# Antibody substitutions against an ACT domain-containing protein

The surface covered by this antibody Fv was a mostly helical patch, with adjoining loops, on an ACT domain-containing protein from Aestuariispira. Nothing here was measured: the structures were predicted, and every statement about binding was drawn from them.

Target sequence: MACFSVHAKSDPGSLPRVLEPFAKRGLVPAQVHVTRDRDDNGLLQIDLQMADMDLDTATTIGRSLNQIFGIQSVLVSEKVTG

Starting design: VH: QVQLQQSGAELARPGASVKLSCKATGYTSTNSLLQWVKQRPGQGMEWIGAINTNNGYQRYTQKFKGKATLTADKSSSTAFMQLRSLASEDSAVYYCAREDLNGAIDIIDYWGQGTTLTVSS VL: QAVVTQESALTTSPGETVTLTCRSSTGAVTFGHNANWVQEKPDHLFTGLIGGTSERLPGVPARFSGSLIGDKAALTITGAQTEDEAIYFCALDLGITWVFGGGTKLTVL

Predicted structure:
């Protein structure tokens, strides 16, 4: 299972912009969790989990996400099932 | 060599509909979007929307929702744009262009030759 | 609604360096806006030049380069040639839509 941890600027367009690379490719996340950080930084934490995604695809999408306006950081990782 | 071949010029009356086509040849891509763009003489270009010919994903600019309908035939690598309720402001050259999704950077790399639509009474 | 602004016209001479700019009404242009530059020559011949702000597409002459300058995306032609006379459009990726500028008509005399 591929996991994406995205820190984004807390503005109305950030969540749609993060979802678009997946939608463009016909990919539907297994889970999406969004937490609005009310601390000093005003950030959105967006965690996405993708079932049955290979590492090459996850890496490509992670790099694409990291280039989007308003994205401050992207971490791509793999969660072992079982 | 990738080429985007668009259908020929169209002449239409106000209120009619037209269906424009864009066929990709020389390369079959499962990770690309076909963009549709409108250019009127003396004016800039307007992005209409995009369609992924493999999975049916589509997106429209708000202005063109209800005006344009994007479809695709996966087996022939052909995308279509239907414009309905034609009016004089729909007279333009319409382009398709490919956005490659295989890299980390999404790039518009190939353009069709354009289809001229004339709407006259 | 976002507006992308380009110079309406620029004139240069063969051998000169010219820079075209692309500004967004939404604020500073960043690499995340994925600026694309497209050349239109007579008879509606469109050729992609630059994507991802600075990535030259295959077959595009090395004299074309893309960058960010201040708050704008920029297309620089180093050593302009007469065949570079064309209209140049920039397009910015605003995440779910592309927005094109009005185009810059470059005259090379």
């Amino acid at each position: 299972m591929a996991c994406f941890s995205v820190h984004a600027k807390s503005d109305p367009g950030s969540l749609p912009r993060v979802l678009e690379p997946f939608a463009k490719r016909g990919l539907v996340p297994a889970q999406v969790h969004v937490t609005r950080d009310r601390d000093d930084n005003g950030l959105l934490q967006i965690d996405l989990q993708m079932a049955d995604m290979d590492l090459d695809t996850a890496t490509t999408i992670g790099r694409s996400l990291n280039q989007i306006f308003g994205i401050q950081s992207v971490l791509v990782s793999e969660k072992v099932t079982g | 060599q990738v080429q985007l071949q668009q259908s020929g010029a169209e002449l239409a009356r106000p209120g009619a509909s037209v269906k424009l086509s864009c066929k990709a040849t020389g390369y079959t891509s499962t990770n690309s979007l076909l963009q549709w763009v409108k250019q009127r003489p003396g004016q800039g270009m307007e992005w209409i929307g995009a369609i992924n010919t493999n999975n049916g994903y589509q997106r429209y600019t708000q202005k063109f929702k209800g005006k344009a309908t994007l479809t695709a035939d996966k087996s022939s690598s052909t995308a279509f744009m239907q414009l309905r309720s034609l009016a004089s402001e729909d007279s333009a050259v319409y382009y398709c262009a490919r956005e490659d999704l295989n890299g980390a950077i999404d790039i518009i790399d190939y353009w069709g030759q354009g289809t001229t639509l004339t709407v006259s009474s | 609604q976002a507006v992308v602004t380009q110079e309406s016209a620029l004139t240069t001479s063969p051998g000169e360096t010219v820079t075209l700019t692309c500004r967004s009404s939404t604020g500073a242009v960043t690499f995340g806006h994925n600026a694309n530059w497209v050349q239109e020559k007579p008879d509606h011949l469109f050729t992609g030049l630059i994507g991802g702000t600075s990535e030259r597409l295959p077959g595009v002459p090395a004299r074309f380069s893309g960058s960010l300058i201040g708050d704008k995306a920029a297309l620089t032609i180093t050593g302009a040639q007469t065949e570079d006379e064309a209209i140049y459009f920039c397009a910015l990726d605003l995440g779910i839509t592309w927005v094109f500028g009005g185009g810059t008509k470059l005259t090379v005399l």

Numbering runs sequentially along each chain rather than following an antibody scheme, and residues without a heavy-chain or light-chain label belong to the target. The patch included Glu20, Lys24 and Arg25 on one helical stretch, Thr60, Arg63, Ser64 and Gln67 on another, and the loop residues Gly26 and Phe69. Each variant was built on and compared with the working design, meaning the best one so far.

## 1. Heavy-chain I105V

Heavy-chain I105V left predicted affinity about the same. In CDR-H3, isoleucine had rested against the target's Gln67, which the shorter valine only grazed, suggesting that this packing contributed little.

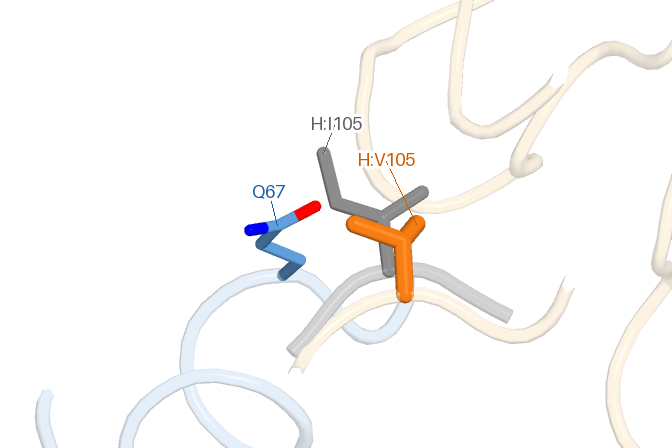
Heavy-chain I105V near Gln67, with the old side chain gray, the new one orange and target residues blue. Only one of the repeated predictions is pictured each time, with dashes for its possible hydrogen bonds; only those that persist from model to model count as bonds in the text.

## 2. Heavy-chain L101W

With heavy-chain L101W, the prediction was essentially level. The CDR-H3 leucine had lain against Lys24 and Arg25, its backbone hydrogen-bonded to Arg25. Tryptophan instead met Pro21, Arg25, Thr60 and Ile61, and the binder moved. Heavy-chain Tyr57 lost its hydrogen bond to Glu20, so gains and losses may have cancelled.

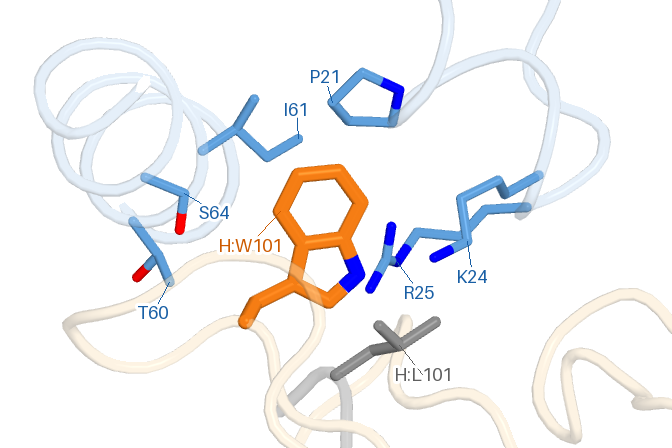
Heavy-chain L101W among Pro21, Lys24, Arg25, Thr60, Ile61 and Ser64.

## 3. Light-chain I96V

Light-chain I96V made no appreciable difference to predicted binding. Shortening this CDR-L3 side chain nearly removed its contact with Glu20, apparently a dispensable one.

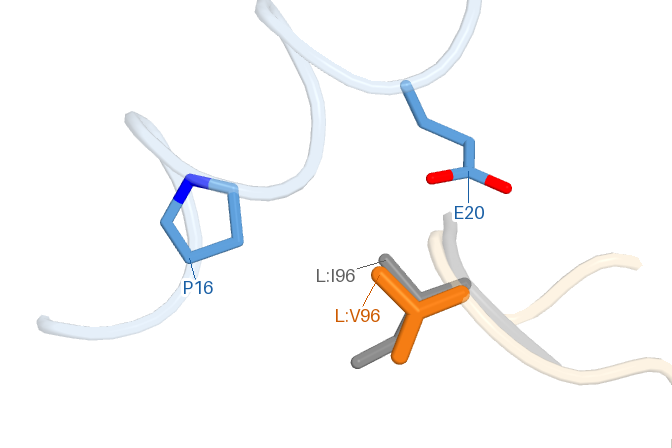
Light-chain I96V near Pro16 and Glu20.

## 4. Heavy-chain E99D and L101E

Heavy-chain E99D and L101E together left predicted affinity roughly unchanged. The binder resettled, and the shorter acid at CDR-H3 position 99 formed its salt bridge with Arg25 instead of Lys24. Heavy-chain Glu101 gave up leucine's contacts and only brushed Thr60 and Arg63.

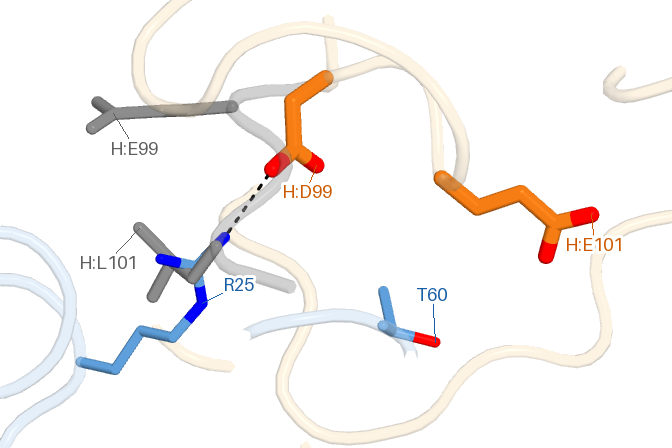
Heavy-chain E99D and L101E near Arg25 and Thr60, with the old binder overlaid on the new pose.

## 5. Heavy-chain I105V and light-chain D93E

Heavy-chain I105V with light-chain D93E finished even in the prediction. Valine again loosened the contact with Gln67. In CDR-L3, the longer glutamate made a salt bridge to Lys24, which aspartate had scarcely reached. That lysine already had acidic partners, perhaps limiting the value of another.

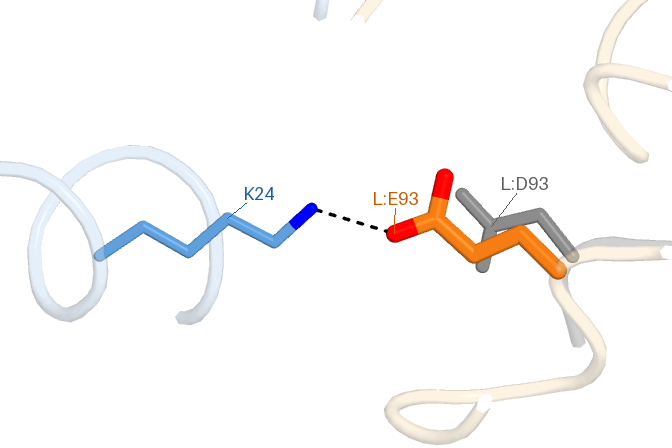
Light-chain D93E beside Lys24.

## 6. Heavy-chain N52I and Y57S

Heavy-chain N52I and Y57S gave a poorer predicted binder. In CDR-H2, the asparagine had hydrogen-bonded to the Lys24 backbone, while the tyrosine bonded to Glu20 and covered Ala23 and Lys24. Isoleucine has no polar side-chain group and serine has little reach, so either could have hurt. The variant could not be placed reliably, leaving its contacts unknown.

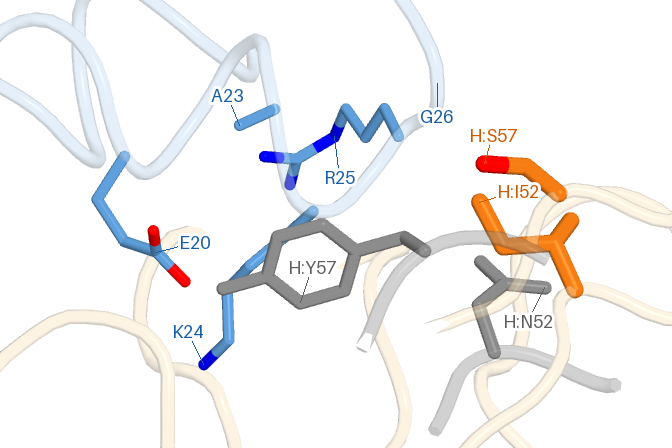
Heavy-chain N52I and Y57S with Glu20 and the stretch from Ala23 to Gly26.

## 7. Heavy-chain G103T

Predicted affinity held steady with heavy-chain G103T. Like glycine, threonine at this CDR-H3 position only skimmed Arg25 and Thr60. Heavy-chain Ile105 lost its packing against Gln67 and heavy-chain Asp106 its salt bridge to Arg25, without evident cost.

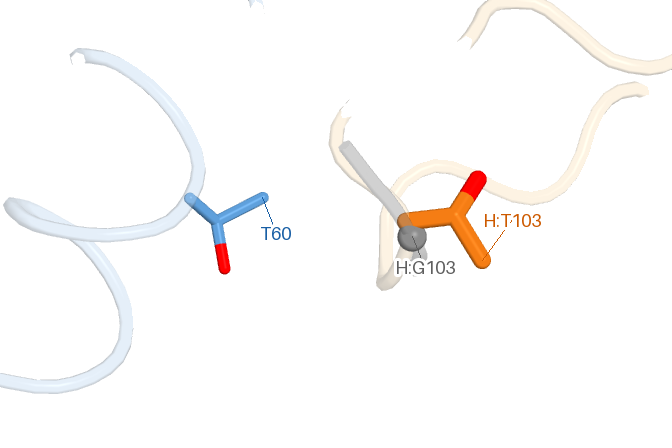
Heavy-chain G103T near Thr60.

## 8. Heavy-chain L101E and light-chain I96R

Combining heavy-chain L101E with light-chain I96R came out neither ahead nor behind in the prediction. As the binder repositioned, the glutamate traded leucine's contacts with Lys24 and Arg25 for a salt bridge to Arg63. The arginine, despite its complementary charge, hardly reached Glu20, where isoleucine had packed.

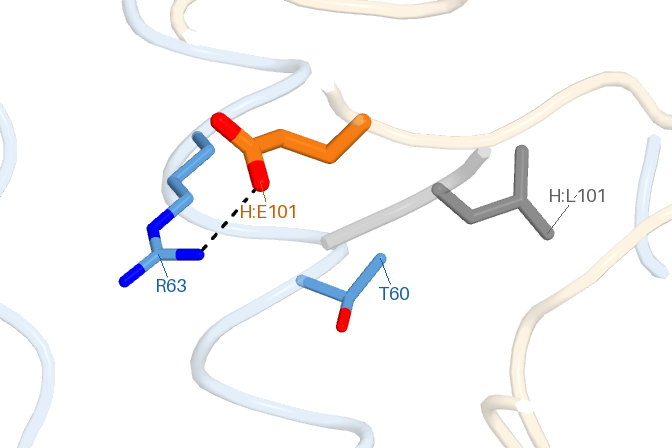
Heavy-chain L101E near Thr60 and Arg63, with the old binder overlaid on the new pose.

## 9. Heavy-chain I105Q

Heavy-chain I105Q was a comparable predicted binder. Glutamine could in principle hydrogen-bond with Gln67, but it made only glancing contact in place of isoleucine's packing. Heavy-chain Asp106 also lost its bridge to Arg25. None of the substitutions so far was kept.

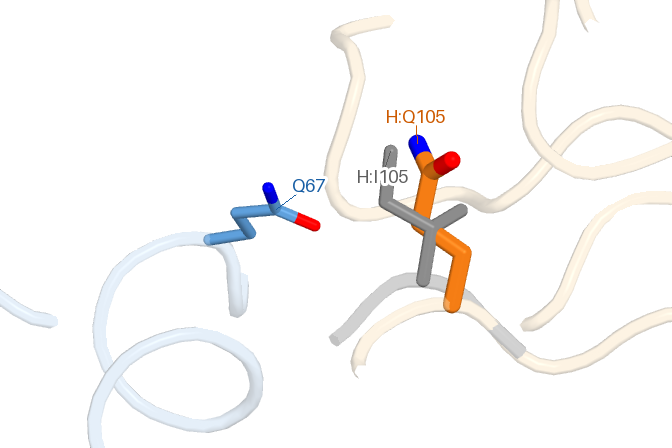
Heavy-chain I105Q beside Gln67.

## 10. Heavy-chain A104G

Predicted affinity increased with heavy-chain A104G. Alanine had leaned against Arg63, whereas glycine made backbone hydrogen bonds with Ser64, including to its main chain. Removing the methyl group may have let CDR-H3 fit the helix more comfortably. Heavy-chain Asn55 gained a bond to the Lys24 backbone, although heavy-chain Asp106 let go of Arg25. This became the working design.

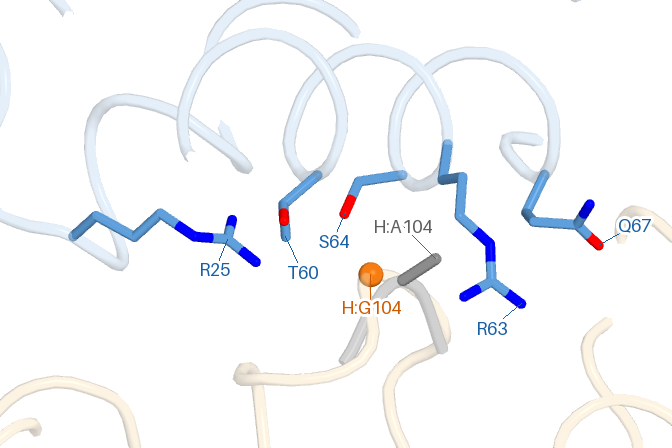
Heavy-chain A104G with Arg25, Thr60, Arg63, Ser64 and Gln67.

## 11. Light-chain G32D and A35L

Light-chain G32D and A35L came out ahead in the prediction, and both were carried forward. In the working design, the CDR-L1 glycine had only skirted Gln67, Ile68 and Phe69, while aspartate hydrogen-bonded to Gln67 through its backbone. Position 35 had no consistent target contact before or after, so any effect there was probably indirect. Neither substitution was tested alone.

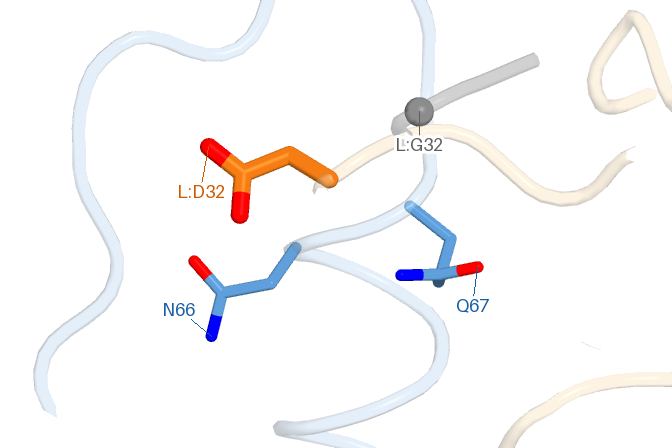
Light-chain G32D near Asn66 and Gln67, with the old binder overlaid on the new pose.

## 12. Heavy-chain R59W and I105F

Heavy-chain R59W and I105F sharply decreased predicted affinity. In CDR-H2, tryptophan lay across Glu20, Ala23 and Lys24 but could not replace arginine's salt bridge to Glu20. Phenylalanine contacted Arg63 instead of Gln67, and the heavy-chain Gly103 backbone lost a hydrogen bond to Arg63. Lost charge pairing, added bulk or both may have been responsible.

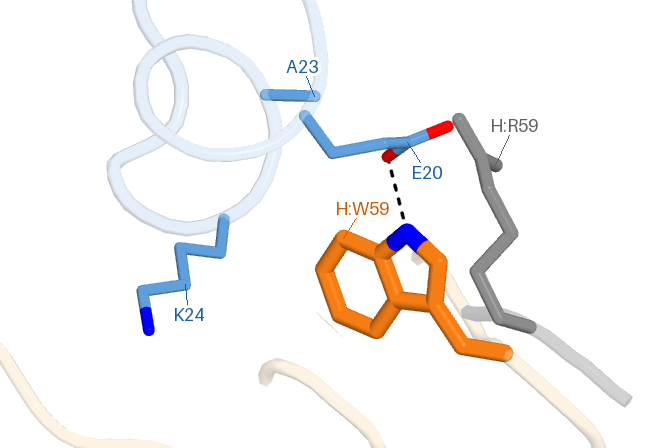
Heavy-chain R59W beside Glu20, Ala23 and Lys24.

## 13. Heavy-chain L101N

Heavy-chain L101N was a better predicted binder and became the working design. Asparagine left leucine's site on Lys24 and Arg25 to sit against Thr60 and hydrogen-bond with Ser64. In the altered pose, heavy-chain Asn31 bonded to Thr57 and heavy-chain Asn52 and Asn55 to the Arg25 backbone, while heavy-chain Tyr57 released Glu20. The tryptophan and glutamate variants had also moved the binder without benefit, so the small amide's fit probably mattered more than movement alone.

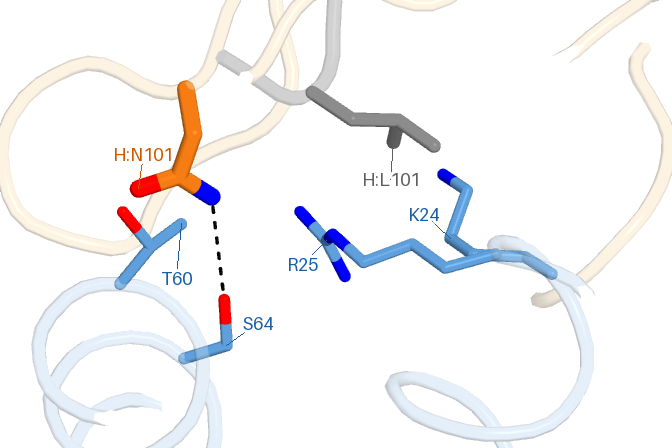
Heavy-chain L101N with Lys24, Arg25, Thr60 and Ser64.

## 14. Heavy-chain I105V and light-chain D93E

Repeated on the new working design, heavy-chain I105V with light-chain D93E left the prediction about where it was. This time valine preserved the packing against Gln67. Glutamate again bridged to Lys24 without a net gain, and the pair was dropped.

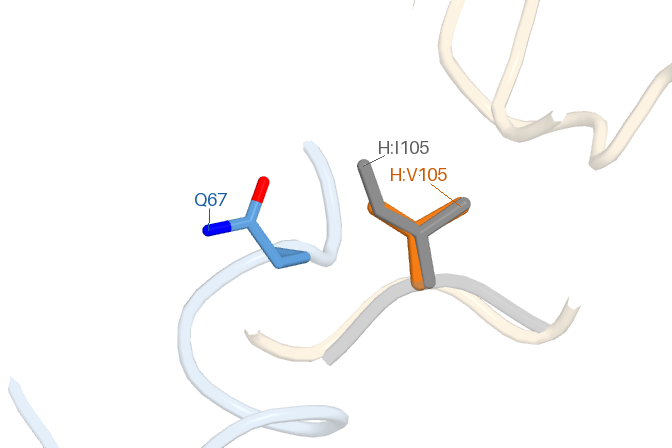
Heavy-chain I105V against Gln67.

## 15. Heavy-chain G104A and light-chain G95A

Predicted affinity decreased with heavy-chain G104A and light-chain G95A. Both glycines had been only lightly engaged. Heavy-chain Ala104 pressed against Arg63 and Gln67 with a backbone bond to Ser64, and light-chain Ala95 in CDR-L3 met Glu20. However, heavy-chain Asn101 lost its hold on Thr60 and Ser64. This fitted the earlier preference for glycine at 104, though the paired substitution prevented firm attribution.

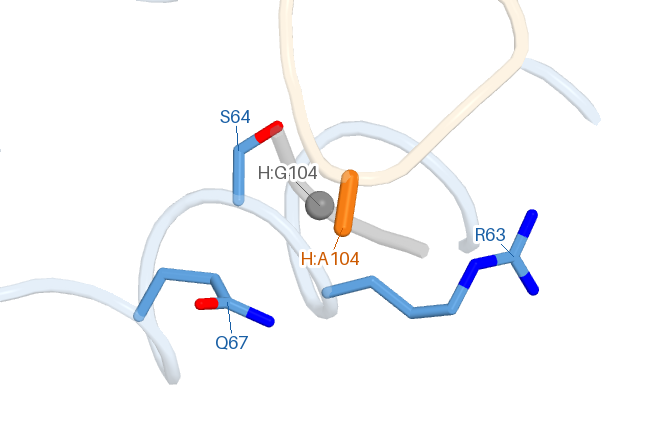
Heavy-chain G104A near Arg63, Ser64 and Gln67.

## 16. Heavy-chain L33Y

Heavy-chain L33Y fell behind in the prediction. This CDR-H1 position contacted Lys24 with either side chain, but the larger ring seemed to push the binder toward its earlier placement. Heavy-chain Tyr57 regained Glu20, while the heavy-chain asparagines lost their bonds to Thr57 and the Arg25 backbone.

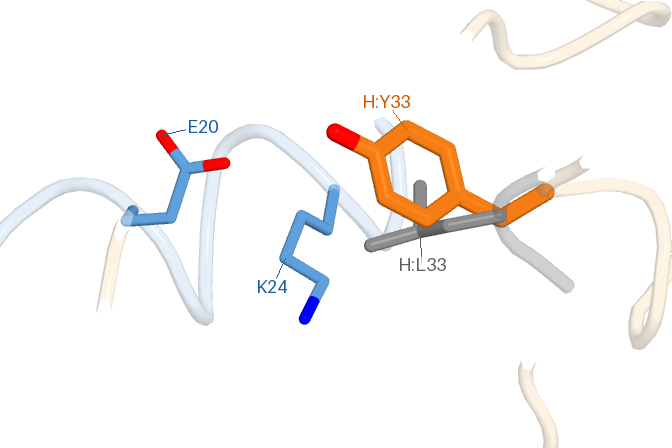
Heavy-chain L33Y near Glu20 and Lys24, with the old binder overlaid on the new pose.

## 17. Heavy-chain N55S

Heavy-chain N55S was a much poorer predicted binder. The CDR-H2 asparagine had hydrogen-bonded to the Arg25 backbone, whereas serine merely grazed Gly26. Heavy-chain Asn52 lost its bond to that backbone too, suggesting that the two amides worked together and serine was too short to stand in.

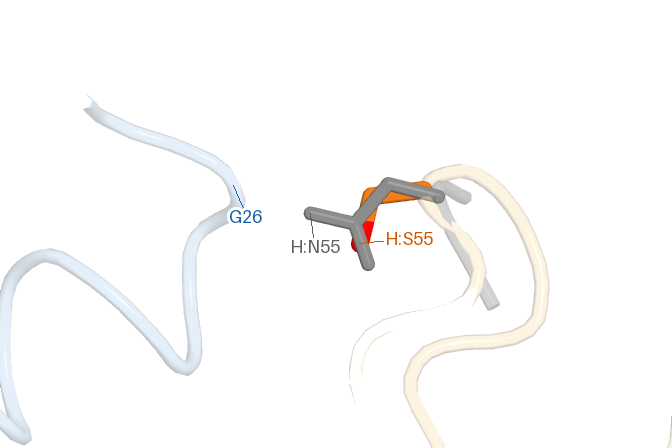
Heavy-chain N55S near Gly26, with the old binder overlaid on the new pose.

## 18. Heavy-chain D106W

Predicted affinity decreased steeply with heavy-chain D106W. The CDR-H3 aspartate had formed salt bridges with Lys24 and Arg25, which tryptophan could lie against but not neutralize. Packing against Thr60, Gln67 and Phe69 was lost elsewhere, so bulk probably compounded the missing charge.

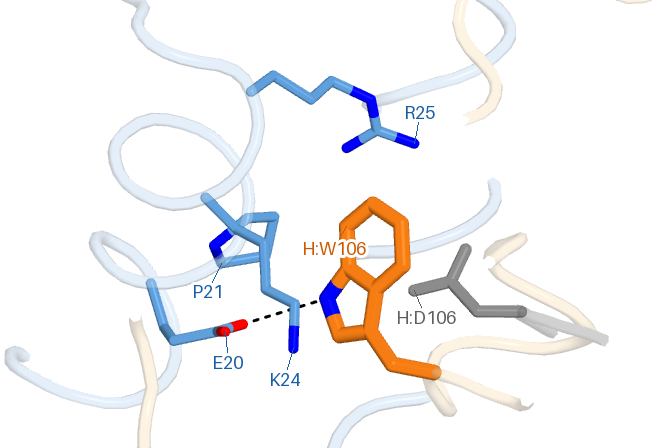
Heavy-chain D106W among Glu20, Pro21, Lys24 and Arg25.

## The final design and the target's preferences

The best design came from variant 13 and carried heavy-chain L101N and A104G with light-chain G32D and A35L. It was a far better predicted binder than the start, although its modelled interface was only moderately confident.

Final design: VH: QVQLQQSGAELARPGASVKLSCKATGYTSTNSLLQWVKQRPGQGMEWIGAINTNNGYQRYTQKFKGKATLTADKSSSTAFMQLRSLASEDSAVYYCAREDNNGGIDIIDYWGQGTTLTVSS VL: QAVVTQESALTTSPGETVTLTCRSSTGAVTFDHNLNWVQEKPDHLFTGLIGGTSERLPGVPARFSGSLIGDKAALTITGAQTEDEAIYFCALDLGITWVFGGGTKLTVL

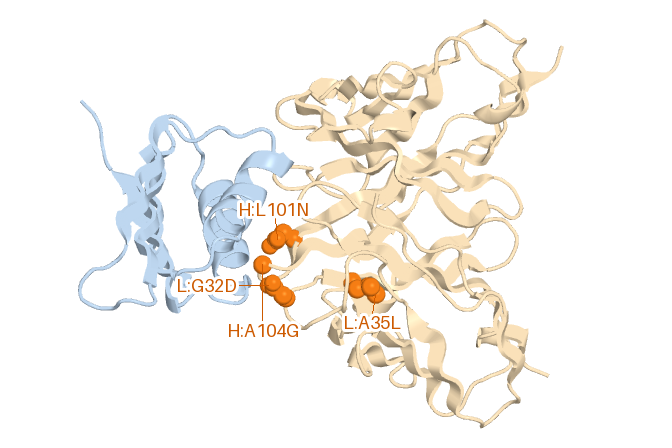
The final complex, with the target pale blue, the binder pale orange and side chains differing from the start as orange spheres.

The predictions favored acids facing the target's Lys24 and Arg25, supplied by heavy-chain Asp106 and, for Lys24, heavy-chain Glu99. They also favored amides at heavy-chain 52 and 55 to bond with the Arg25 backbone, with the clearest evidence at 55. Along the helix bearing Thr60 and Ser64, they preferred a small polar asparagine at heavy-chain 101 and glycine at 104. Light-chain Asp32, which ended up against Phe69, was supported only together with light-chain Leu35.

Modest changes at heavy-chain 105 and light-chain 93 and 96 made little difference. The predictions argued against shortening heavy-chain Asn55, against aromatic rings at heavy-chain 33 or 106, and against the heavy-chain pairs N52I with Y57S and R59W with I105F. Overall, they favored well-placed charges and hydrogen bonds over added bulk.